Q: A tryptophan sits among the arginines and lysines of this site on EH domain-containing protein 1-like, from Trifolium. What suits an antibody Fv here?

The target: MKTENRSKEETATYQEWFNIADSDGDGRISGNEATKFFALSNLSRSQLKQLWALADNKRQGFLGFSEFVTAMQVLPS

The starting Fv: VH: EVQLVESGGGLVQPGGSLRLSCAASEISISDYLMRWVRQAPGKGLEWVSDIFSDGSTSYADSVKGRFSISRDNSKNTMYLQMSDLRAEDTAVYYCARLALYGDRGMDVWGQGTTVTVSS VL: DIQMTQSPASLSASVGDRVTISCQASQDIIFFLNWYQHKPGRAPKLLIFDLDDLHTGVPSRFSGSGSGTHFTLTISSLQPEDIATYYCLQTSKYPYTFGGGTKVEIK

In silico complex, binder last:
């Protein structure tokens, strides 16, 4: 729909990327899988550590969808 | 000072049951990922089970279906209900808190409680 | 599951020696590696988290390094109080798995 909310289009895009990163489909992205996906942004190890710490705010060792979206939105420019 | 104190260990026959407790002070356990780690005699450390801040749980394959982790927030206590115990479950059992900010890791551990499964 | 292999199983060194302990992962764990110190009759202690970050209060003679699948814990100048068993732990993917441990003794 051309009149769809821009936020809905962004959500759909993030959902597609989340599904790719979540290789076993359990709604959780492991730290290794998340870090590999974030490494496409050419981040340093220090930047990846900071991004992971921010995204895994519950310190559970994995990201759900909302945590993944937060990480994607704060990637350094 | 944050402290974790385990209790409930003892001698039990194979096939028996025990419930371990981990009482916390100076923190609310519902705000943290809480963990059981064990060490069998002469062996290394082994992860056993987690209870997440949202109440969901995770288990090592060696204990799935036999052990159940839970908590009682009103008593600020985590539990490990162990059933169908086997000789290989003989170990010192530690509870630990996973630090969520700053120094990420198991930064607070209890002193351990010993479980011996023997006839 | 990710298997963690520690070497050596034990070592003996003199006070003041540099000690190096190795930990190898069966798959890439990036920087998701912690080190723990465990003395008999005591609770384990966190030494290093996220590969090379020193836990608050741990002496600076302890350091971590490595990448990918091969990691090391180094004690730059061994002290008598460093007698313990050291464990690596991968935190990249459940189930989290420990190495087999390295027992460090003084000659």
């Amino acid at each position: 729909m051309k009149t769809e909310n821009r936020s809905k289009e962004e959500t759909a895009t993030y959902q597609e990327w989340f599904n790719i990163a979540d290789s076993d489909g359990d709604g959780r992205i492991s730290g290794n899988e998340a870090t590999k996906f974030f490494a496409l942004s050419n981040l340093s190890r220090s930047q990846l550590k900071q991004l992971w710490a921010l995204a895994d705010n519950k310190r559970q060792g994995f990201l759900g969808f909302s945590e993944f979206v937060t990480a994607m939105q704060v990637l350094p420019s | 000072e944050v402290q974790l104190v385990e209790s409930g260990g003892g001698l039990v026959q194979p096939g028996g049951s025990l419930r371990l407790s981990c009482a916390a002070s100076e923190i609310s356990i519902s705000d943290y990922l809480m963990r059981w780690v064990r060490q069998a005699p002469g062996k290394g450390l082994e992860w056993v089970s987690d209870i997440f801040s949202d109440g969901s749980t995770s288990y090592a394959d060696s204990v799935k279906g036999r052990f159940s982790i839970s908590r009682d927030n009103s008593k600020n206590t985590m539990y490990l209900q162990m059933s169908d115990l086997r000789a290989e479950d003989t170990a010192v059992y530690y509870c630990a808190r996973l630090a969520l900010y700053g120094d990420r890791g198991m930064d607070v551990w209890g002193q351990g409680t010993t479980v011996t499964v023997s006839s | 599951d990710i298997q963690m292999t520690q070497s050596p199983a034990s070592l003996s060194a003199s006070v003041g020696d540099r000690v190096t302990i190795s930990c190898q992962a069966s798959q890439d764990i990036i920087f998701f590696l912690n080190w723990y110190q465990h003395k008999p009759g005591r609770a384990p202690k966190l030494l290093i988290f996220d590969l090379d970050d020193l836990h608050t209060g741990v002496p600076s003679r302890f350091s971590g390094s490595g990448s990918g699948t091969h990691f090391t814990l180094t004690i730059s100048s061994l002290q008598p109080e460093d007698i313990a068993t050291y464990y690596c732990l991968q935190t990249s993917k459940y189930p989290y798995t420990f190495g087999g441990g390295t027992k460090v003794e003084i000659k």

A: All structures and binding changes here come from computer prediction, with nothing measured at the bench. Numbering is sequential along each chain, not an antibody scheme. Binder residues carry VH or VL; the rest, including that tryptophan, Trp52, are the target's.

Q: The first round mutates VL tyrosine 94 to arginine, in CDR-L3. What happens?

A: The tyrosine only grazes Gln60 and Phe62. Predicted affinity increases, making this the running best. Arginine hydrogen-bonds to the Gln60 backbone, probably helped by its reach.

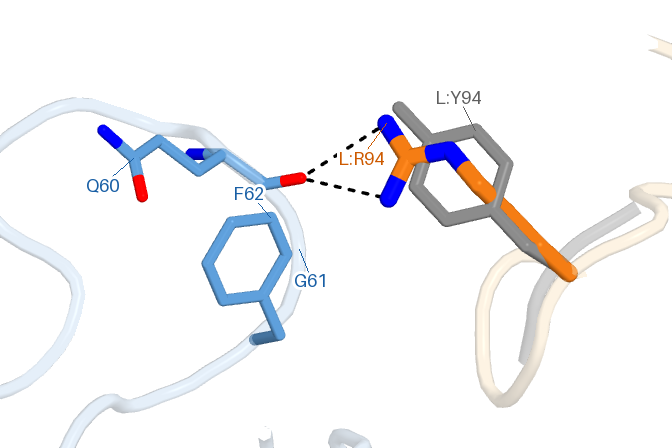
VL tyrosine 94 (gray) to arginine (orange), with target Gln60, Gly61 and Phe62 in blue. Here and below, any dashes link polar atoms that lie close in one sampled model; only those that persist from model to model count as bonds in the text.

Q: And VH phenylalanine 52 to tyrosine with VH alanine 99 to tyrosine?

A: The CDR-H2 phenylalanine rests against Gln60 and Phe62; the CDR-H3 alanine brushes Arg59. Predicted binding is far weaker. No reliable pose emerges, so contacts cannot explain why.

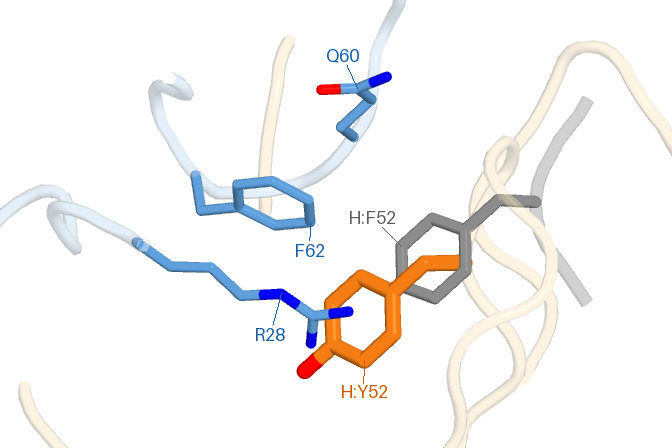
VH phenylalanine 52 to tyrosine, near Arg28, Gln60 and Phe62.

Q: VH phenylalanine 52 to histidine, with VL phenylalanine 31 to glutamine?

A: The VL ring, in CDR-L1, lies across Thr35, Arg45, Leu48, Lys49 and Trp52. This pair scores far below the running best. Its placement is uncertain, though lost hydrophobic packing is a plausible cause.

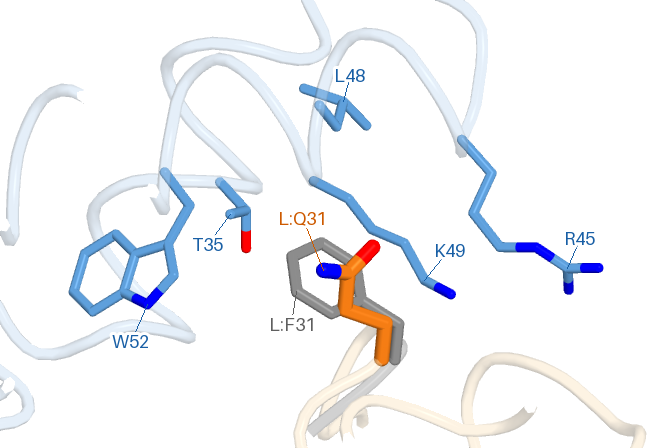
VL phenylalanine 31 to glutamine, overlaid on the earlier pose near Leu48 and Trp52.

Q: What if both those phenylalanines become leucine?

A: Replacing the same rings, one against Phe62 and one against Trp52, gives a much poorer predicted binder with no dependable pose. Hydrophobicity alone seems insufficient at one position or both.

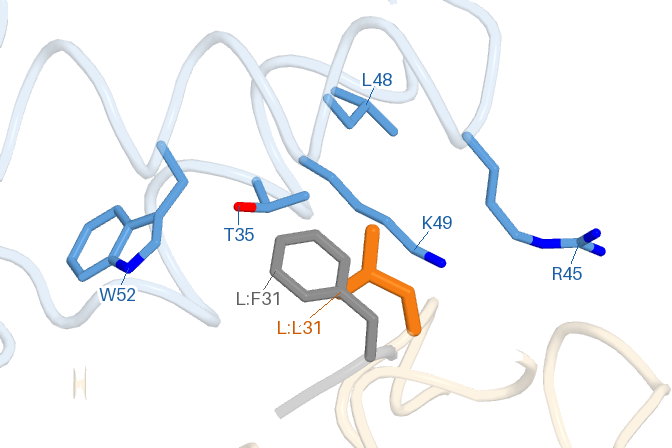
VL phenylalanine 31 to leucine, near Leu48, Lys49 and Trp52.

Q: VH serine 53 to glutamate, with VL isoleucine 30 to serine?

A: The serine skims Lys58; the isoleucine contacts Asn32 and Thr35. Predicted binding is stronger, and both mutations carry forward. Glutamate settles against Lys58, and the new serine hydrogen-bonds to Thr35. Either charge matching or the polar pairing could be responsible.

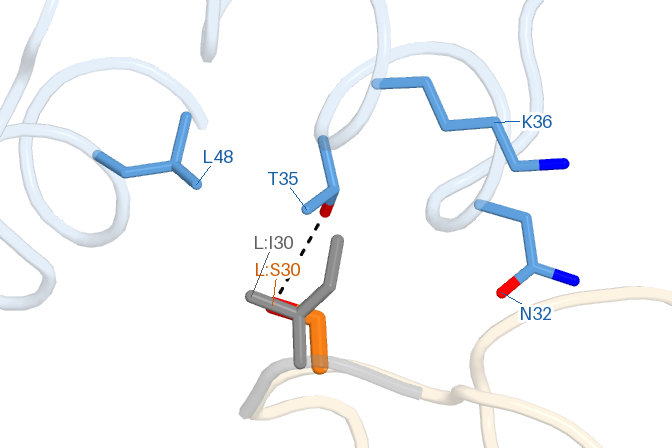
VL isoleucine 30 to serine, near Asn32 and Thr35.

Q: VH glycine 102 to glutamate, with VL arginine 94 to histidine?

A: The glycine grazes Arg59, while the arginine bonds to the Gln60 backbone. Predicted affinity decreases. Histidine keeps that bond and touches Gly61, glutamate finds no steady partner, and VL Phe31 slips off Trp52, which may contribute.

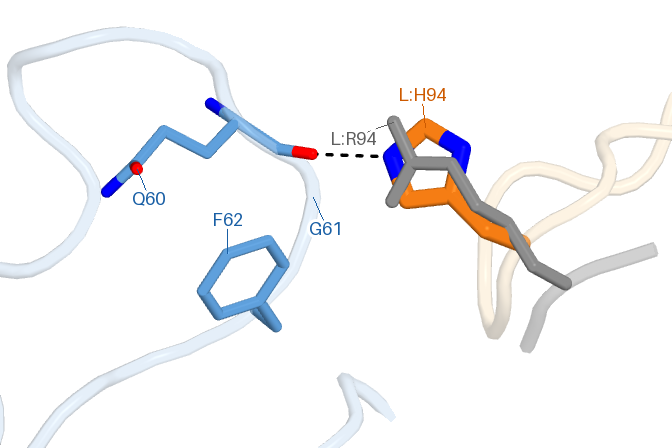
VL arginine 94 to histidine, beside Gln60 and Gly61.

Q: What about VH arginine 104 to methionine alone?

A: This CDR-H3 arginine forms a salt bridge with Asp56 but lies against the like-charged Arg59. The variant scores below the running best. Methionine contacts Ala53 and Arg59, while the Asp56 bridge disappears, as does one between VL Asp52 and Arg45. Relieving the repulsion apparently does not compensate here.

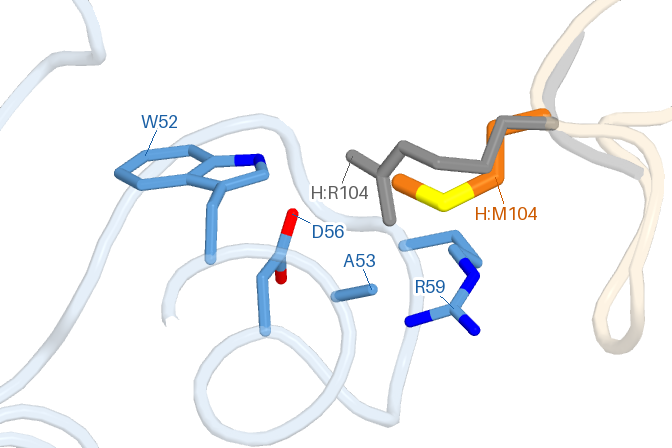
VH arginine 104 to methionine, near Ala53, Asp56 and Arg59.

Q: VL phenylalanine 32 to leucine, with VL leucine 51 to phenylalanine?

A: The phenylalanine covers Gly31 and Trp52; the CDR-L2 leucine leans on Arg45. The result is a poorer predicted binder. Both replacements keep those partners, but VL Asp52 loses its Arg45 bridge and VL Ser92 a hydrogen bond to Asn32, suggesting a disturbed fit.

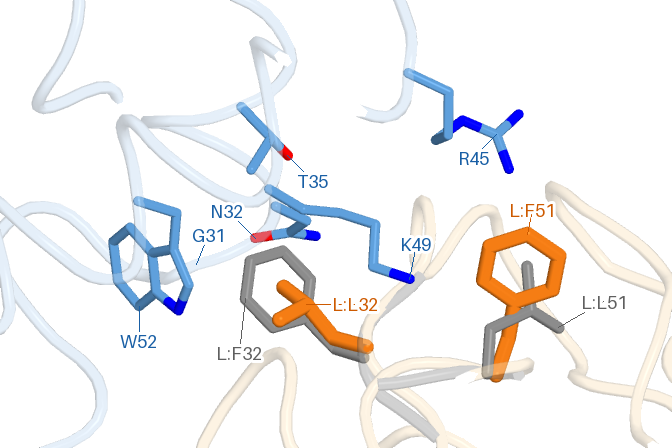
VL phenylalanine 32 to leucine and leucine 51 to phenylalanine, near Arg45 and Trp52.

Q: VH leucine 33 to arginine, with VL leucine 51 to threonine?

A: The first, in CDR-H1, meets Gln60, and the second Arg45. Predicted affinity decreases sharply, leaving no trustworthy pose. Added positive charge near Lys58 and Arg59 could be unfavorable, but neither mutation is isolated.

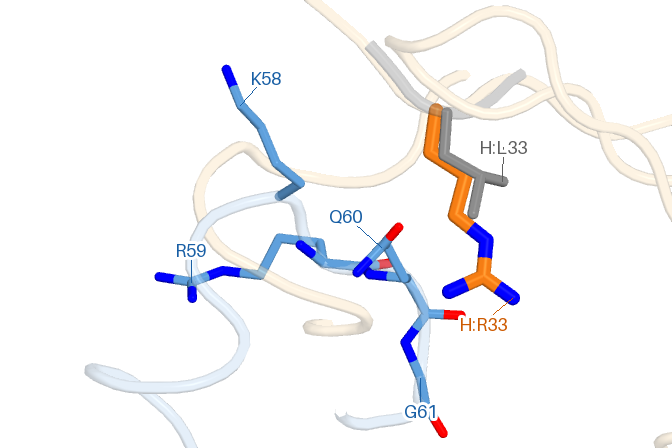
VH leucine 33 to arginine, overlaid on the earlier pose near Arg59 and Gln60.

Q: VH glutamate 53 back to serine, with VH leucine 100 to aspartate?

A: Both touch Lys58, and the leucine also makes a backbone hydrogen bond with Arg59. Predicted binding is weaker. That bond survives, but neither replacement rests on Lys58, a likely cost.

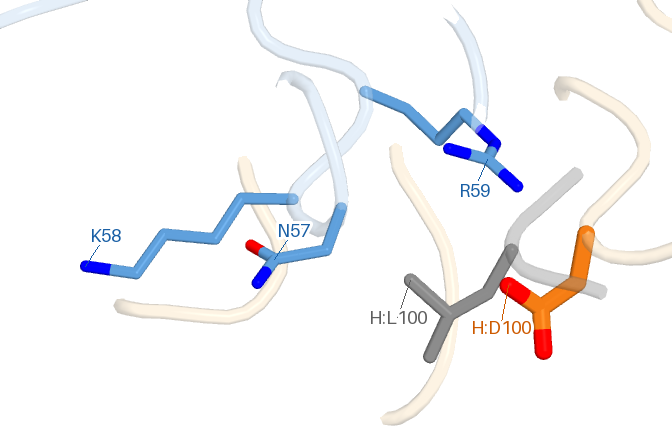
VH leucine 100 to aspartate, beside Lys58 and Arg59.

Q: VH arginine 104 to tyrosine, with VH methionine 106 to lysine?

A: The arginine pairs with Asp56 beside Arg59; the methionine has no steady target contact. This is a better predicted binder and becomes the running best. Neither new residue holds the target, yet CDR-H2 gains contacts: VH Phe52 meets Arg28, VH Asp54 bridges to it, and VH Glu53 makes a backbone hydrogen bond with Gln60. The benefit may be indirect, since the bridges lost with methionine at VH 104 are lost here too.

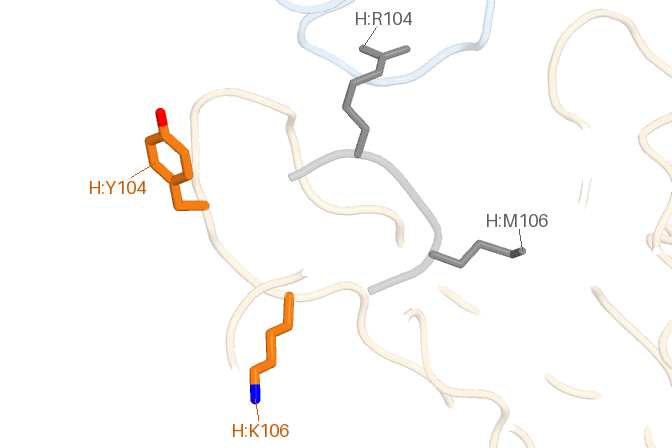
VH arginine 104 to tyrosine and methionine 106 to lysine, with the old binder overlaid on the new pose and no target residue close enough to draw.

Q: VH glycine 102 to threonine?

A: The glycine now brushes Asn57. Predicted affinity is about unchanged, so glycine stays. Threonine adds a backbone hydrogen bond with Asn57, apparently worth little.

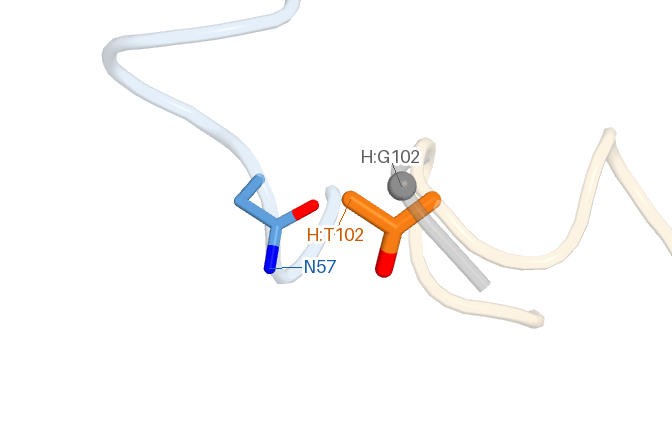
VH glycine 102 to threonine, beside Asn57.

Q: VH aspartate 107 to glutamate?

A: This CDR-H3 aspartate forms a salt bridge with Arg59. The variant scores about level with the running best and is not kept. The bridge goes while VL Gln27 gains a hydrogen bond to Asn32, so the loss may be minor or offset.

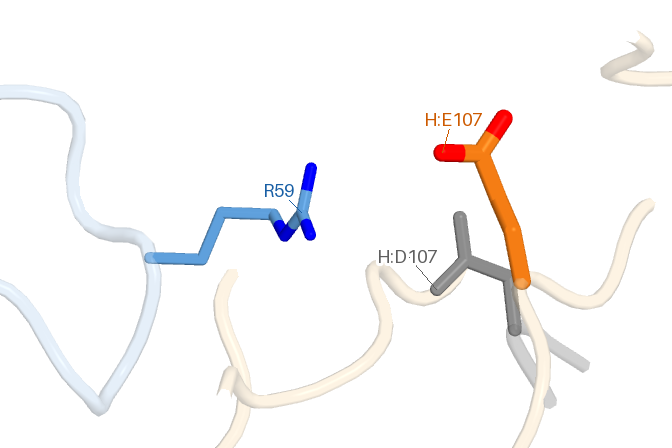
VH aspartate 107 to glutamate, near Arg59.

Q: VH phenylalanine 52 to arginine, with VH leucine 100 to asparagine?

A: The ring contacts Arg28, Gln60 and Phe62, and the leucine Lys58. Predicted binding holds about steady, and the running best stands. Arginine still lies along Gln60 and Phe62, despite the like-charged Arg28 nearby, and asparagine keeps Lys58. Preserved packing may matter more than residue type here.

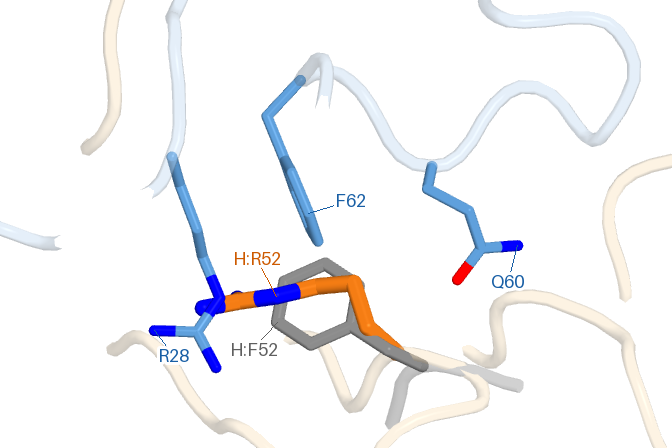
VH phenylalanine 52 to arginine, near Arg28, Gln60 and Phe62.

Q: VL glutamine 27 to tyrosine, with VL arginine 94 to asparagine?

A: The glutamine skims Asn32; the arginine bonds to the Gln60 backbone. Predicted affinity decreases. Neither replacement keeps steady contact, and asparagine is probably too short to reach.

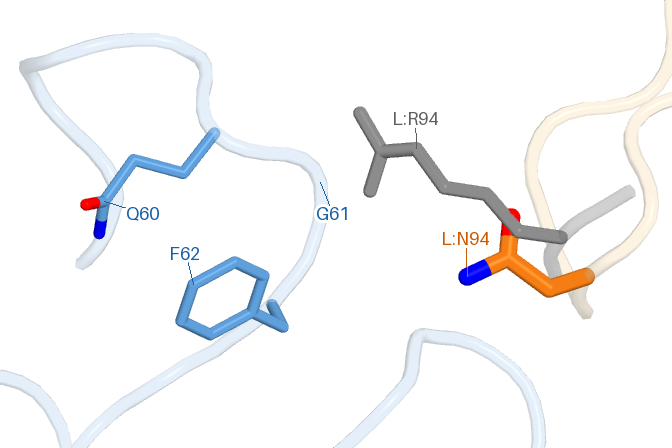
VL arginine 94 to asparagine, near Gln60 and Phe62.

Q: VH leucine 33 to glutamate, with VH aspartate 107 to glutamate?

A: The leucine rests on Gln60, and the aspartate pairs with Arg59. Predicted binding is much weaker. VH Glu33 hardly reaches the target, the bridge is gone, and VH Glu53, VH Leu98 and VH Ala99 lose contacts with Gln60 or Arg59. Since the second mutation alone changes little, losing the leucine is the likelier cause.

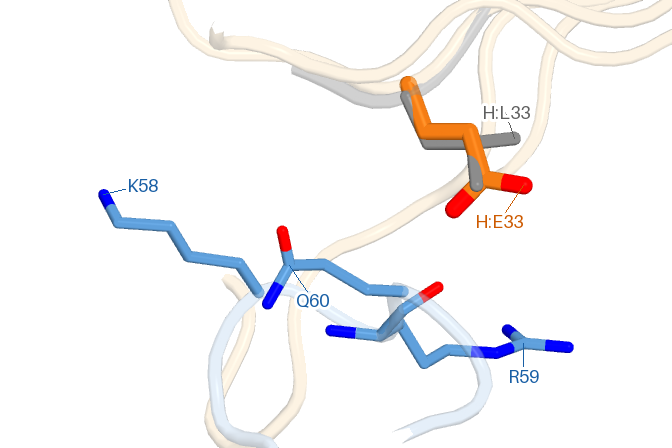
VH leucine 33 to glutamate, near Arg59 and Gln60.

Q: VL phenylalanine 31 to isoleucine, with VL phenylalanine 32 to asparagine?

A: Both rings press on Trp52, the first also on Arg45, Leu48 and Lys49, the second on Gly31. This round scores far below the running best. Neither replacement reaches Trp52, and the Leu48 contact goes too. New polar contacts elsewhere seemingly cannot replace that aromatic cover.

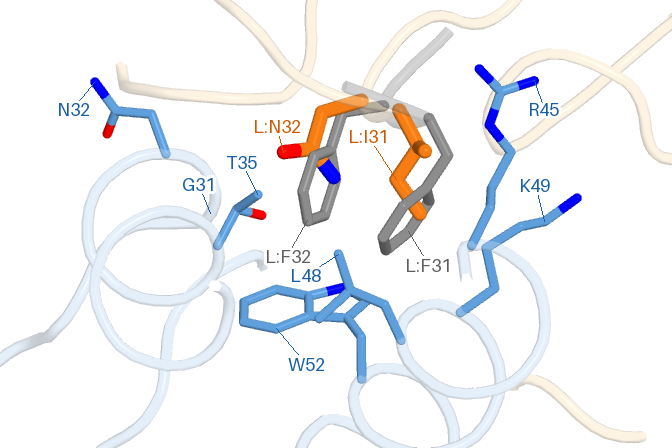
VL phenylalanine 31 to isoleucine and phenylalanine 32 to asparagine, near Leu48 and Trp52.

Q: VH tyrosine 101 to threonine, with VL leucine 51 to glutamate?

A: The CDR-H3 tyrosine spans Trp52, Ala53, Asp56, Asn57 and Arg59; the leucine touches Arg45. The pair makes a poorer predicted binder. Threonine hydrogen-bonds to Ala53 and Asn57, and glutamate bridges to Arg45, but losing the ring's packing against Trp52 and Asp56 may outweigh those gains.

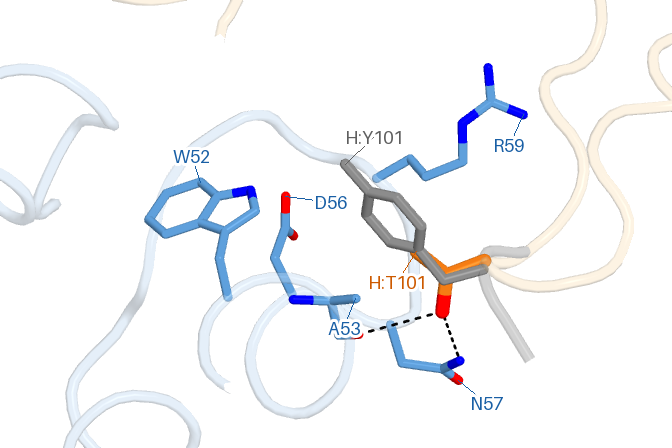
VH tyrosine 101 to threonine, near Trp52, Ala53 and Asn57.

Q: Which design is best overall?

A: The one carrying VH Glu53, VH Tyr104, VH Lys106, VL Ser30 and VL Arg94. Its predicted binding is far stronger than the start's, with a confidently modelled interface.

Its sequence: VH: EVQLVESGGGLVQPGGSLRLSCAASEISISDYLMRWVRQAPGKGLEWVSDIFEDGSTSYADSVKGRFSISRDNSKNTMYLQMSDLRAEDTAVYYCARLALYGDYGKDVWGQGTTVTVSS VL: DIQMTQSPASLSASVGDRVTISCQASQDISFFLNWYQHKPGRAPKLLIFDLDDLHTGVPSRFSGSGSGTHFTLTISSLQPEDIATYYCLQTSKRPYTFGGGTKVEIK

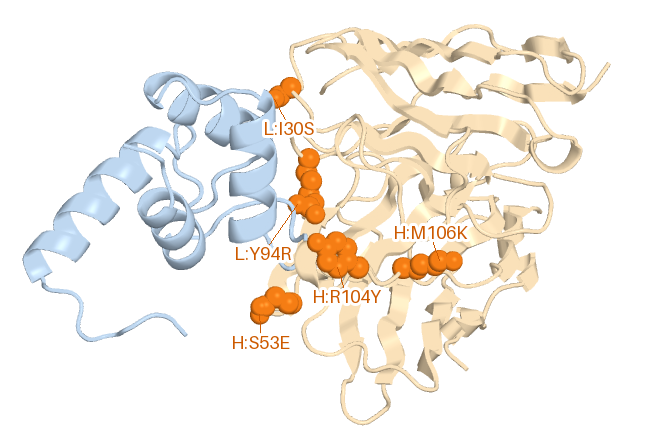
The final complex, target pale blue and binder pale orange, with changed side chains as orange spheres.

Q: So what does this target want from a binder?

A: The predictions favor aromatic rings around Trp52, at VL 31, VL 32 and VH 101, and leucine at VH 33 against Gln60. They favor a long hydrogen-bond donor at VL 94 for the Gln60 backbone, and side chains at VH 52 and VH 100 that keep packing against Phe62 and Lys58, respectively.

Acidic residues meet the basic rim: VH Glu53 at Lys58, VH Asp54 at Arg28, and VL Asp52 and VL Asp53 at Lys49. VL Ser30 is supported only together with VH Glu53, and VH Tyr104 only with VH Lys106.

The predictions argue against shrinking the rings around Trp52, putting either charge at VH 33, or trading broad packing for extra polar bonds, though most of that evidence comes from paired mutations.